Designing a nanobody against a nickel superoxide dismutase maturation protease

The surface this nanobody covered was mostly loop, a mix of hydrophobic and small polar side chains bordered by positively charged residues on strands. It belonged to the nickel-type superoxide dismutase maturation protease of an Actinomycetota bacterium. All structures and binding effects described here were computed, and none was measured.

Target sequence: MHLPWFRATVEGLSMIPVLAPGERVLVRRTRDLAPGDVVVARDPEDRLVVKRVVRAETTADGQPGWWLEGDNAAASTDSRAYGVVPTTAILGRVIRQKVPPR

Starting nanobody: QVQLVESGGGLVQAGGSLRLSCTASGRTSSIKATAWFRQAPGKEREFLATVNFVNGKTYYMDSVKGRFTISRDKGKNTVYLQMDSLKPEDTAVYYCTALLDLATERLYWGQGTQVTVSS

The two are predicted to dock like this:
């Protein structure tokens, strides 16, 4: 079953101060993105990450993609290290912060 | 890769102070940041404060800003949480954490130290 939303718990320090570790968020399963959006994505090692969309950018092989950065640069590995993230690696856009536990 | 041991917890009256210590061993030169969390009975774990080891910058959650101070002693691989103006609602198990690998963003956790603030 594929719900149009899912809950995620923020880990790590890369989105301080906007998202703190342990914070629950609601994520909409969408690829309708814009600069400034916060997204859940798969990095090149298939790890789940939470980062901010900086801009749209085409991948090296010509596919749609996004340049992603953590708000806390000193604690973030993101597009500055591994480049453009393809749209197919985006799981969704954060639409709510501080979601209560179930 | 690293082990973290918290100490300095205990019982204190409201308005009092405690200083928690977190000593790291193992691959301590790889630590990029440390952070303190707490978990009160029946509540979810709460992030409190962090210090970045690369640039020395700190960040505090509003619930503790102005009362708690995170600091580091590079020579002893030790991070501190100075807790002032303690309130009964600060009663919790306090955890030290470390971030070593920015790619995984996984935190390494200590075992925790109990702080109890009596009214």
């Amino acid at each position: 079953m594929h719900l149009p939303w899912f809950r995620a718990t923020v880990e790590g320090l890369s989105m301080i101060p906007v998202l703190a570790p342990g914070e629950r968020v609601l994520v909409r399963r969408t690829r309708d993105l814009a600069p400034g959006d916060v997204v859940v994505a798969r990095d090149p090692e298939d790890r789940l990450v939470v980062k901010r969309v900086v801009r749209a950018e085409t991948t090296a092989d010509g596919q749609p993609g996004w340049w992603l950065e953590g708000d806390n640069a000193a604690a973030s590995t993101d597009s500055r290290a591994y480049g453009v993230v393809p749209t197919t690696a985006i799981l969704g856009r954060v639409i709510r912060q501080k979601v209560p536990p179930r | 890769q690293v082990q973290l041991v918290e100490s300095g917890g205990g019982l204190v009256q409201a308005g009092g102070s405690l200083r928690l210590s977190c000593t790291a061993s193992g691959r301590t030169s790889s630590i990029k940041a440390t952070a303190w969390f707490r978990q009160a009975p029946g509540k979810e774990r709460e992030f409190l404060a962090t210090v970045n080891f690369v640039n020395g910058k700190t960040y505090y959650m509003d619930s503790v800003k102005g009362r708690f101070t995170i600091s580091r002693d590079k020579g002893k691989n030790t991070v501190y949480l100075q807790m002032d103006s303690l309130k009964p609602e600060d009663t919790a198990v306090y955890y030290c954490t470390a971030l070593l690998d920015l790619a995984t963003e996984r935190l390494y956790w200590g075992q925790g130290t109990q702080v109890t603030v009596s009214s």

Numbering ran sequentially along each chain, not by an antibody scheme. The nanobody's framework met target residues I16, A20, P21, R24 and P101, CDR2 lay against I16 and P17, and CDR3 reached L13, S14, R47, K51, A75 and T77. Each step made replacements in the template, the best nanobody so far.

Step 1. Three replacements came together: T to S at position 50, N to Y at position 52 and L to I at position 99. T50 had grazed the target's L13, N52 had brushed A74 and A75, and L99 had rested on L13. Relative to the template, the predicted interaction was weaker. No reliable pose emerged, and the loss could not be assigned to any one replacement.

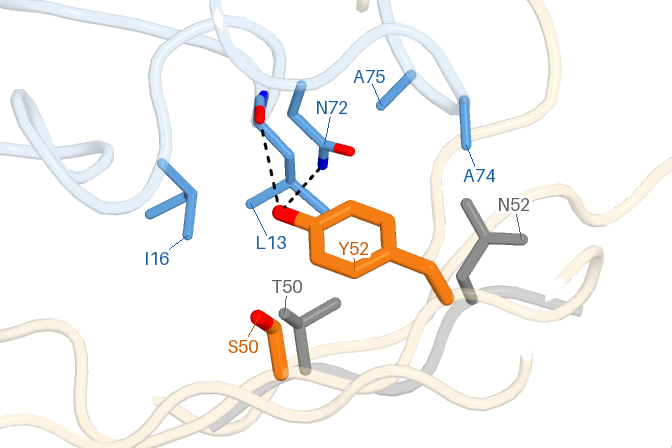
N to Y at position 52 and T to S at position 50 near target L13, A74 and A75, with old side chains gray, new ones orange and target residues blue. In every panel, a dashed line is a polar contact in that particular model; the text counts only contacts that most of the models share.

Step 2. L to I at position 99 was tried alone, altering the CDR3 side chain on the target's L13. Predicted affinity decreased, and the pose was again uncertain. Isoleucine is as hydrophobic as leucine but branches nearer the backbone, so shape may have mattered.

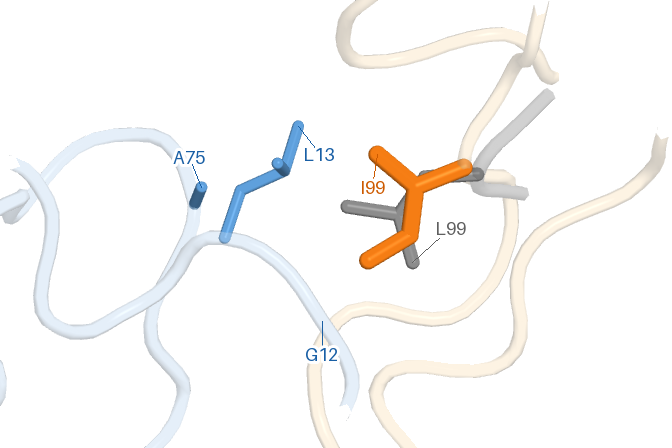
L to I at position 99, with target G12, L13 and A75.

Step 3. Y to H at position 59 changed a CDR2 ring lying against the target's I16 and P17. The target was expected to find this a tighter partner, and it became the template. H59 kept I16, while the nanobody's L107 picked up L13 and its A103 left T77. A smaller ring may have let the nanobody settle differently.

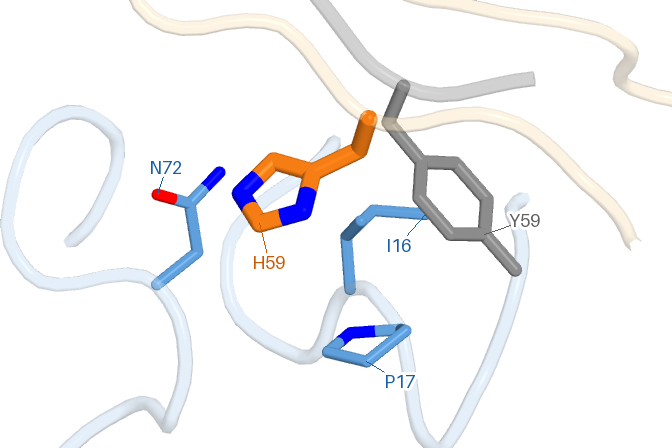
Y to H at position 59, with target I16, P17 and N72.

Step 4. T to V at position 104 altered the CDR3 residue against the target's R47. The modelled complex was weaker, with no dependable pose. Valine has nearly threonine's shape, which suggested that the hydroxyl was useful.

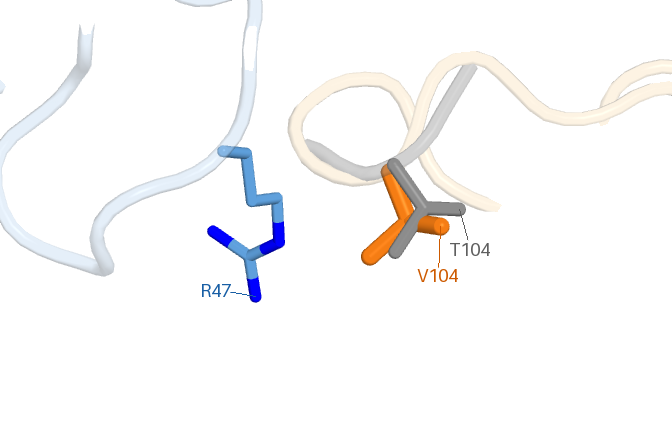
T to V at position 104, with target R47.

Step 5. This step combined N to K at position 52, L to I at position 99 and T to N at position 104. The old residues had, respectively, skimmed the target's A74, leaned on L13 and A75, and met R47. The predicted interaction was much weaker and the pose unresolved. Isoleucine had already hurt alone, but the other replacements' shares were unknown.

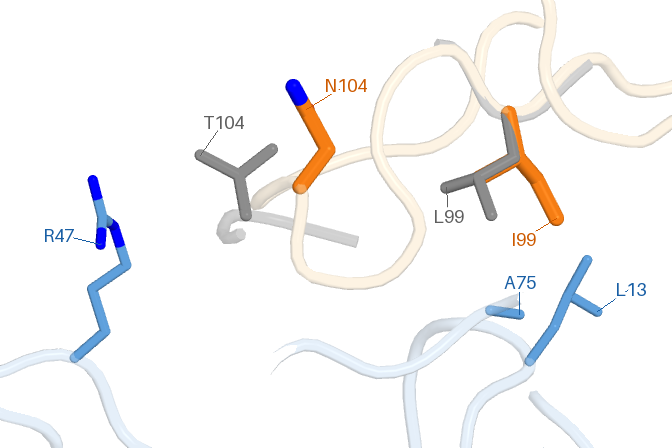
L to I at position 99 and T to N at position 104, laid onto the template's pose, with target L13, R47 and A75.

Step 6. Aromatic rings arrived through T to Y at position 50, L to F at position 99 and T to Y at position 104, where the old side chains had touched the target's L13, A75 and R47. Expected affinity fell sharply. No trustworthy pose was found, so crowding by the rings remained a guess.

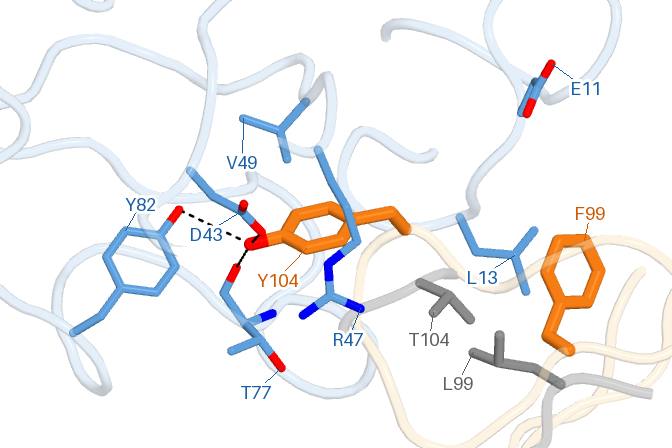
T to Y at position 104 and L to F at position 99, with target residues including L13, R47 and T77.

Step 7. L to K at position 102 replaced a CDR3 leucine that lay on the target's A75 and hydrogen-bonded to T77 through its backbone. The result was predicted to be a tighter partner and was carried forward. The lysine made no stable contact in this model. The nanobody's E105 gained a hydrogen bond to the T77 backbone, and its A35 took over L13 from L99. The benefit may have come from the loop rearranging.

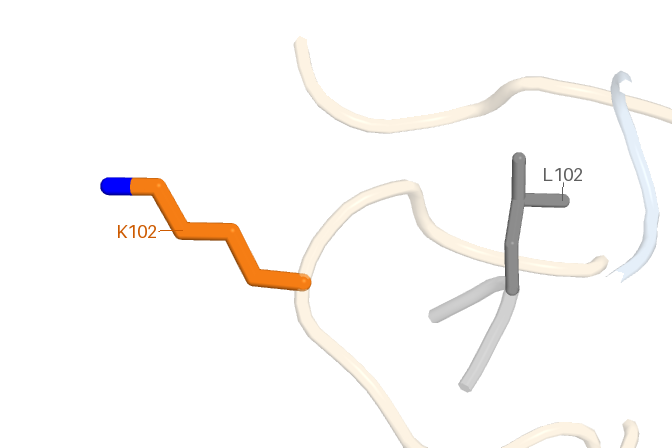
L to K at position 102, with the old binder laid onto the new pose and no target residue near enough to draw.

Step 8. N to M at position 52 changed a CDR2 residue that had only brushed the target's A74. The computed complex was tighter, making this the template. M52 settled onto A74, although the nanobody's A35 left L13. A flexible, nonpolar side chain plausibly suited alanine's small methyl group.

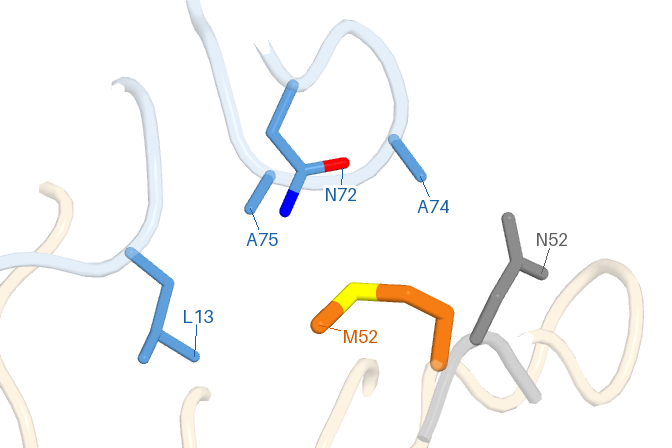
N to M at position 52, with target L13, N72, A74 and A75.

Step 9. T to E at position 104 placed an acid where threonine now grazed the target's R47. Relative to the template, the modelled interaction weakened. E104 lay against R47 and T77 without forming a salt bridge. The nanobody's K102, which by now touched A73, A75 and T77, lost those contacts, so the longer side chain may have disturbed the loop.

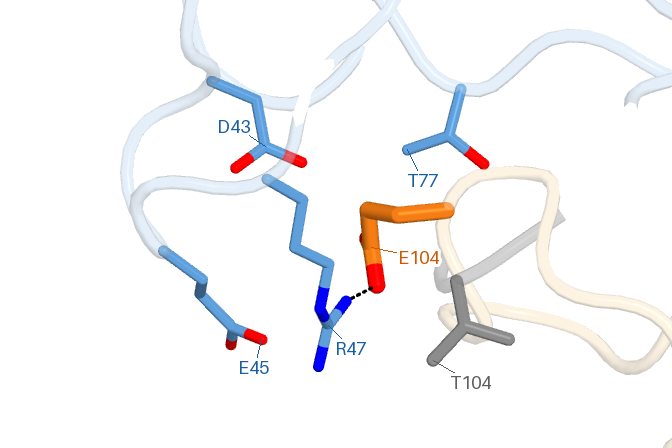
T to E at position 104, with target D43, E45, R47 and T77.

Step 10. E to Y at position 105 replaced a CDR3 glutamate that formed a salt bridge with the target's K51 and a hydrogen bond with the T77 backbone. Predicted affinity dropped steeply. Tyrosine kept that hydrogen bond and lay against V49 and T77, while the nanobody's K102 lost its bond to A73. The extra packing apparently could not make up for the missing charge pair.

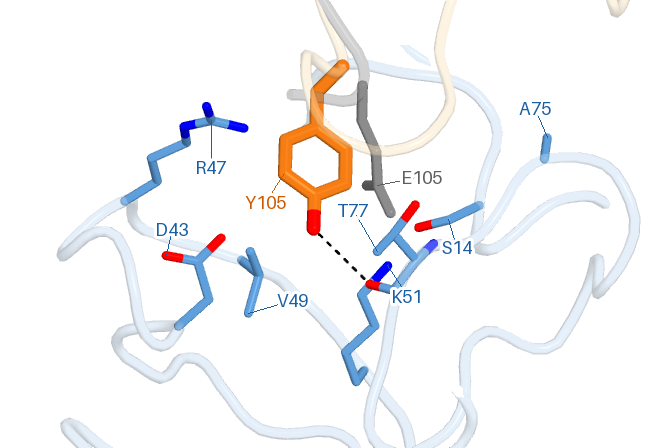
E to Y at position 105, with target residues including V49, K51 and T77.

Step 11. L to V at position 99 shortened a side chain then resting on the target's A75. The target was expected to find this a looser partner. V99 touched L13 instead, and the nanobody's K102 and A103 lost contacts with the A73 to T77 loop. As with isoleucine, branching near the backbone may have suited CDR3 poorly.

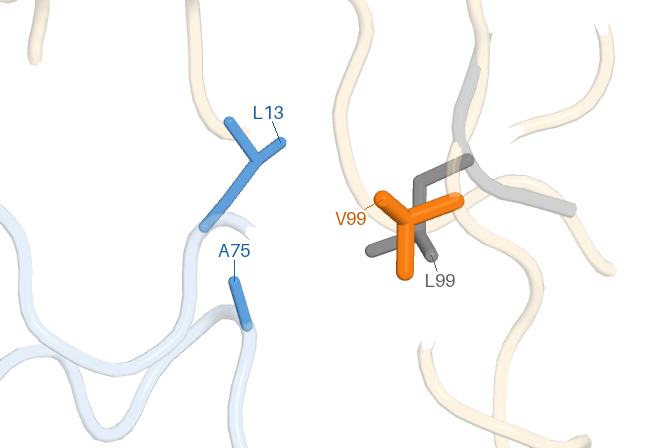
L to V at position 99, with target L13 and A75.

Step 12. E to L at position 105 put a hydrocarbon in place of the glutamate paired with the target's K51 and T77. The predicted complex was far weaker. The nanobody took a different pose, with L105 against the target's V18 and V38 and its backbone bonded to R52. This suggested that the glutamate had helped fix the orientation.

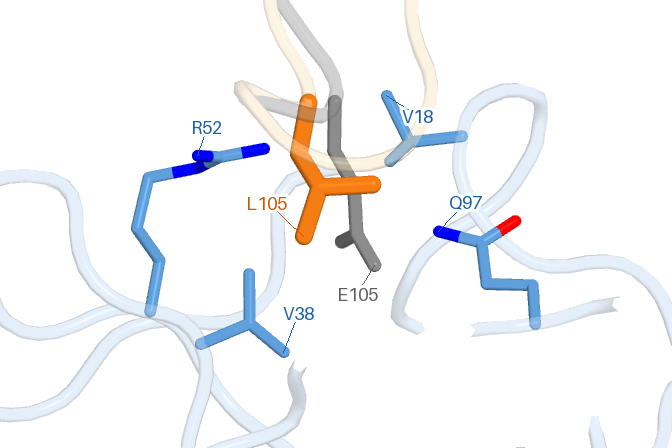
E to L at position 105, with the old binder laid onto the new pose beside target V18, V38, R52 and Q97.

Step 13. A to T at position 33 enlarged a CDR1 residue in slight contact with the target's L13. The computed interaction became much weaker. T33 only skimmed L13 and A75, and the nanobody's K102 came off A75. Space may have been tight, though these shifts hardly explained so large a loss.

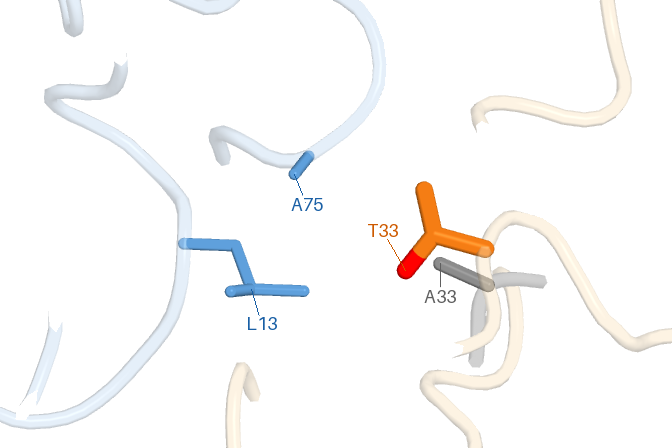
A to T at position 33, with target L13 and A75.

Step 14. H to F at position 59 exchanged the ring then lying on the target's I16 and P17. Expected affinity stayed about level, and the template kept histidine. Phenylalanine covered the same residues, suggesting that either ring would serve and that the original tyrosine's hydroxyl had been unhelpful.

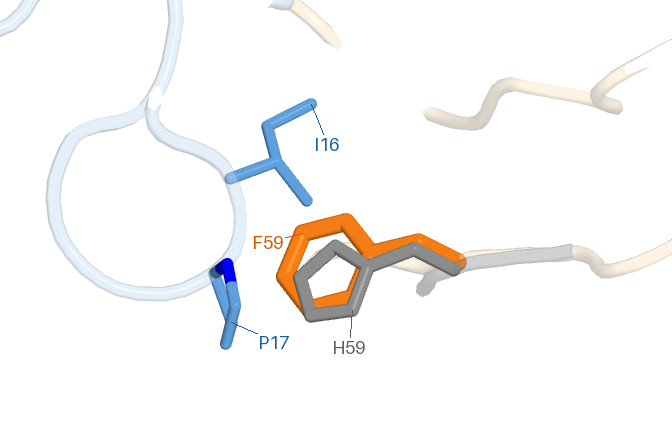
H to F at position 59, with target I16 and P17.

Step 15. K to N at position 102 replaced a lysine that lay along the target's A74 and A75 and hydrogen-bonded with A73 and T77. The nanobody was predicted to be an essentially unchanged partner, and lysine stayed. N102 bonded to the A74 backbone and touched A75 and S76. Hydrogen bonding to this loop seemed to matter more than positive charge.

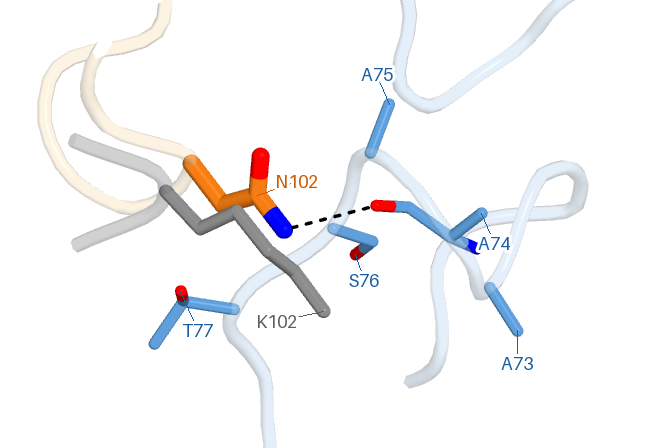
K to N at position 102, with target A73 through T77.

Step 16. T to N at position 28, K to Y at position 32 and F to A at position 53 changed CDR1 and CDR2 residues with no lasting hold on the target. The modelled complex was tighter, and all three were kept. The new residues made no stable contact either, and the nanobody's A103 lost a backbone bond to T77. The contacts did not explain the gain, and no single replacement could be credited.

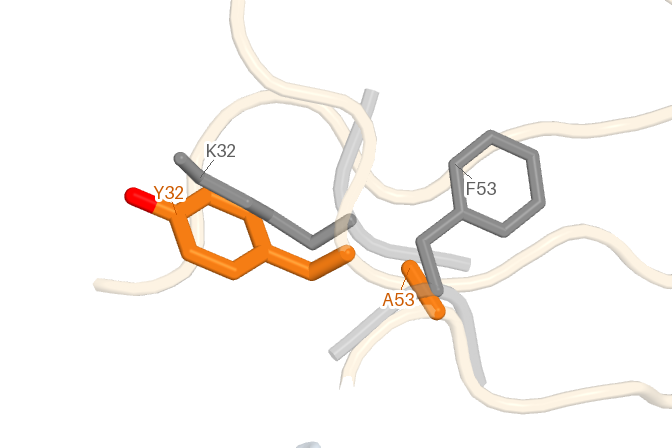
K to Y at position 32 and F to A at position 53, with no target residue near enough to draw.

Step 17. T to I at position 50 enlarged a CDR2 side chain that just reached the target's L13. Relative to the template, the predicted interaction was far weaker. I50 sat against L13 and I16, yet this added contact did not help. Threonine's particular size and hydroxyl may both have mattered.

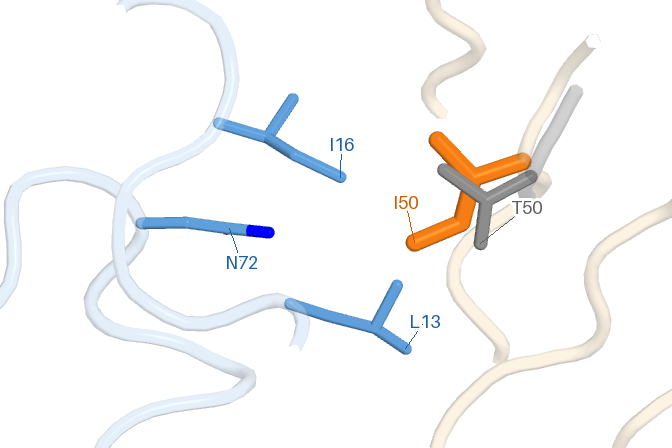
T to I at position 50, with target L13, I16 and N72.

The best design came from step 16 and carried N28, Y32, M52, A53, H59 and K102. It had a confidently modelled interface and was predicted to bind far better than the starting nanobody.

Final nanobody: QVQLVESGGGLVQAGGSLRLSCTASGRNSSIYATAWFRQAPGKEREFLATVMAVNGKTHYMDSVKGRFTISRDKGKNTVYLQMDSLKPEDTAVYYCTALLDKATERLYWGQGTQVTVSS

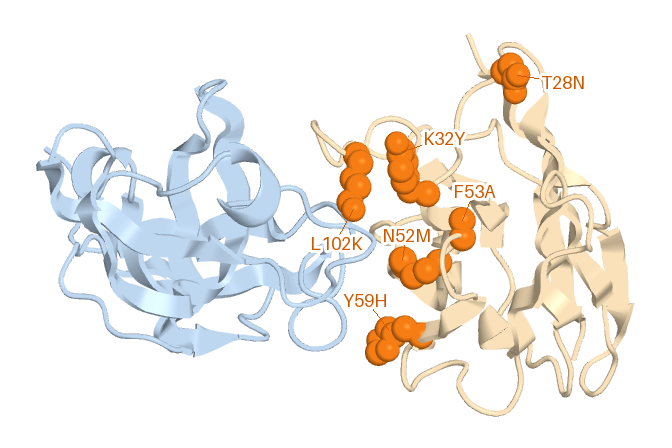
The final complex, with the target pale blue, the nanobody pale orange and side chains that differ from the start as orange spheres.

The predictions favored nonpolar cover for the target's L13, I16, P17, A20 and P21. The nanobody supplied it through F37, F47, M61 and L107, which were never varied, and a histidine or phenylalanine ring at position 59. For the target's A73 to T77 loop, they favored methionine at position 52, leucine at position 99 and a hydrogen-bonding lysine or asparagine at position 102. Glutamates answered the basic rim, with E105 on the target's K51 and the untested E44 on R24.

The predictions argued most strongly against removing the charge at position 105, threonine at position 33 and isoleucine at position 50. They also disfavored isoleucine or valine at position 99, and valine or glutamate in place of T104.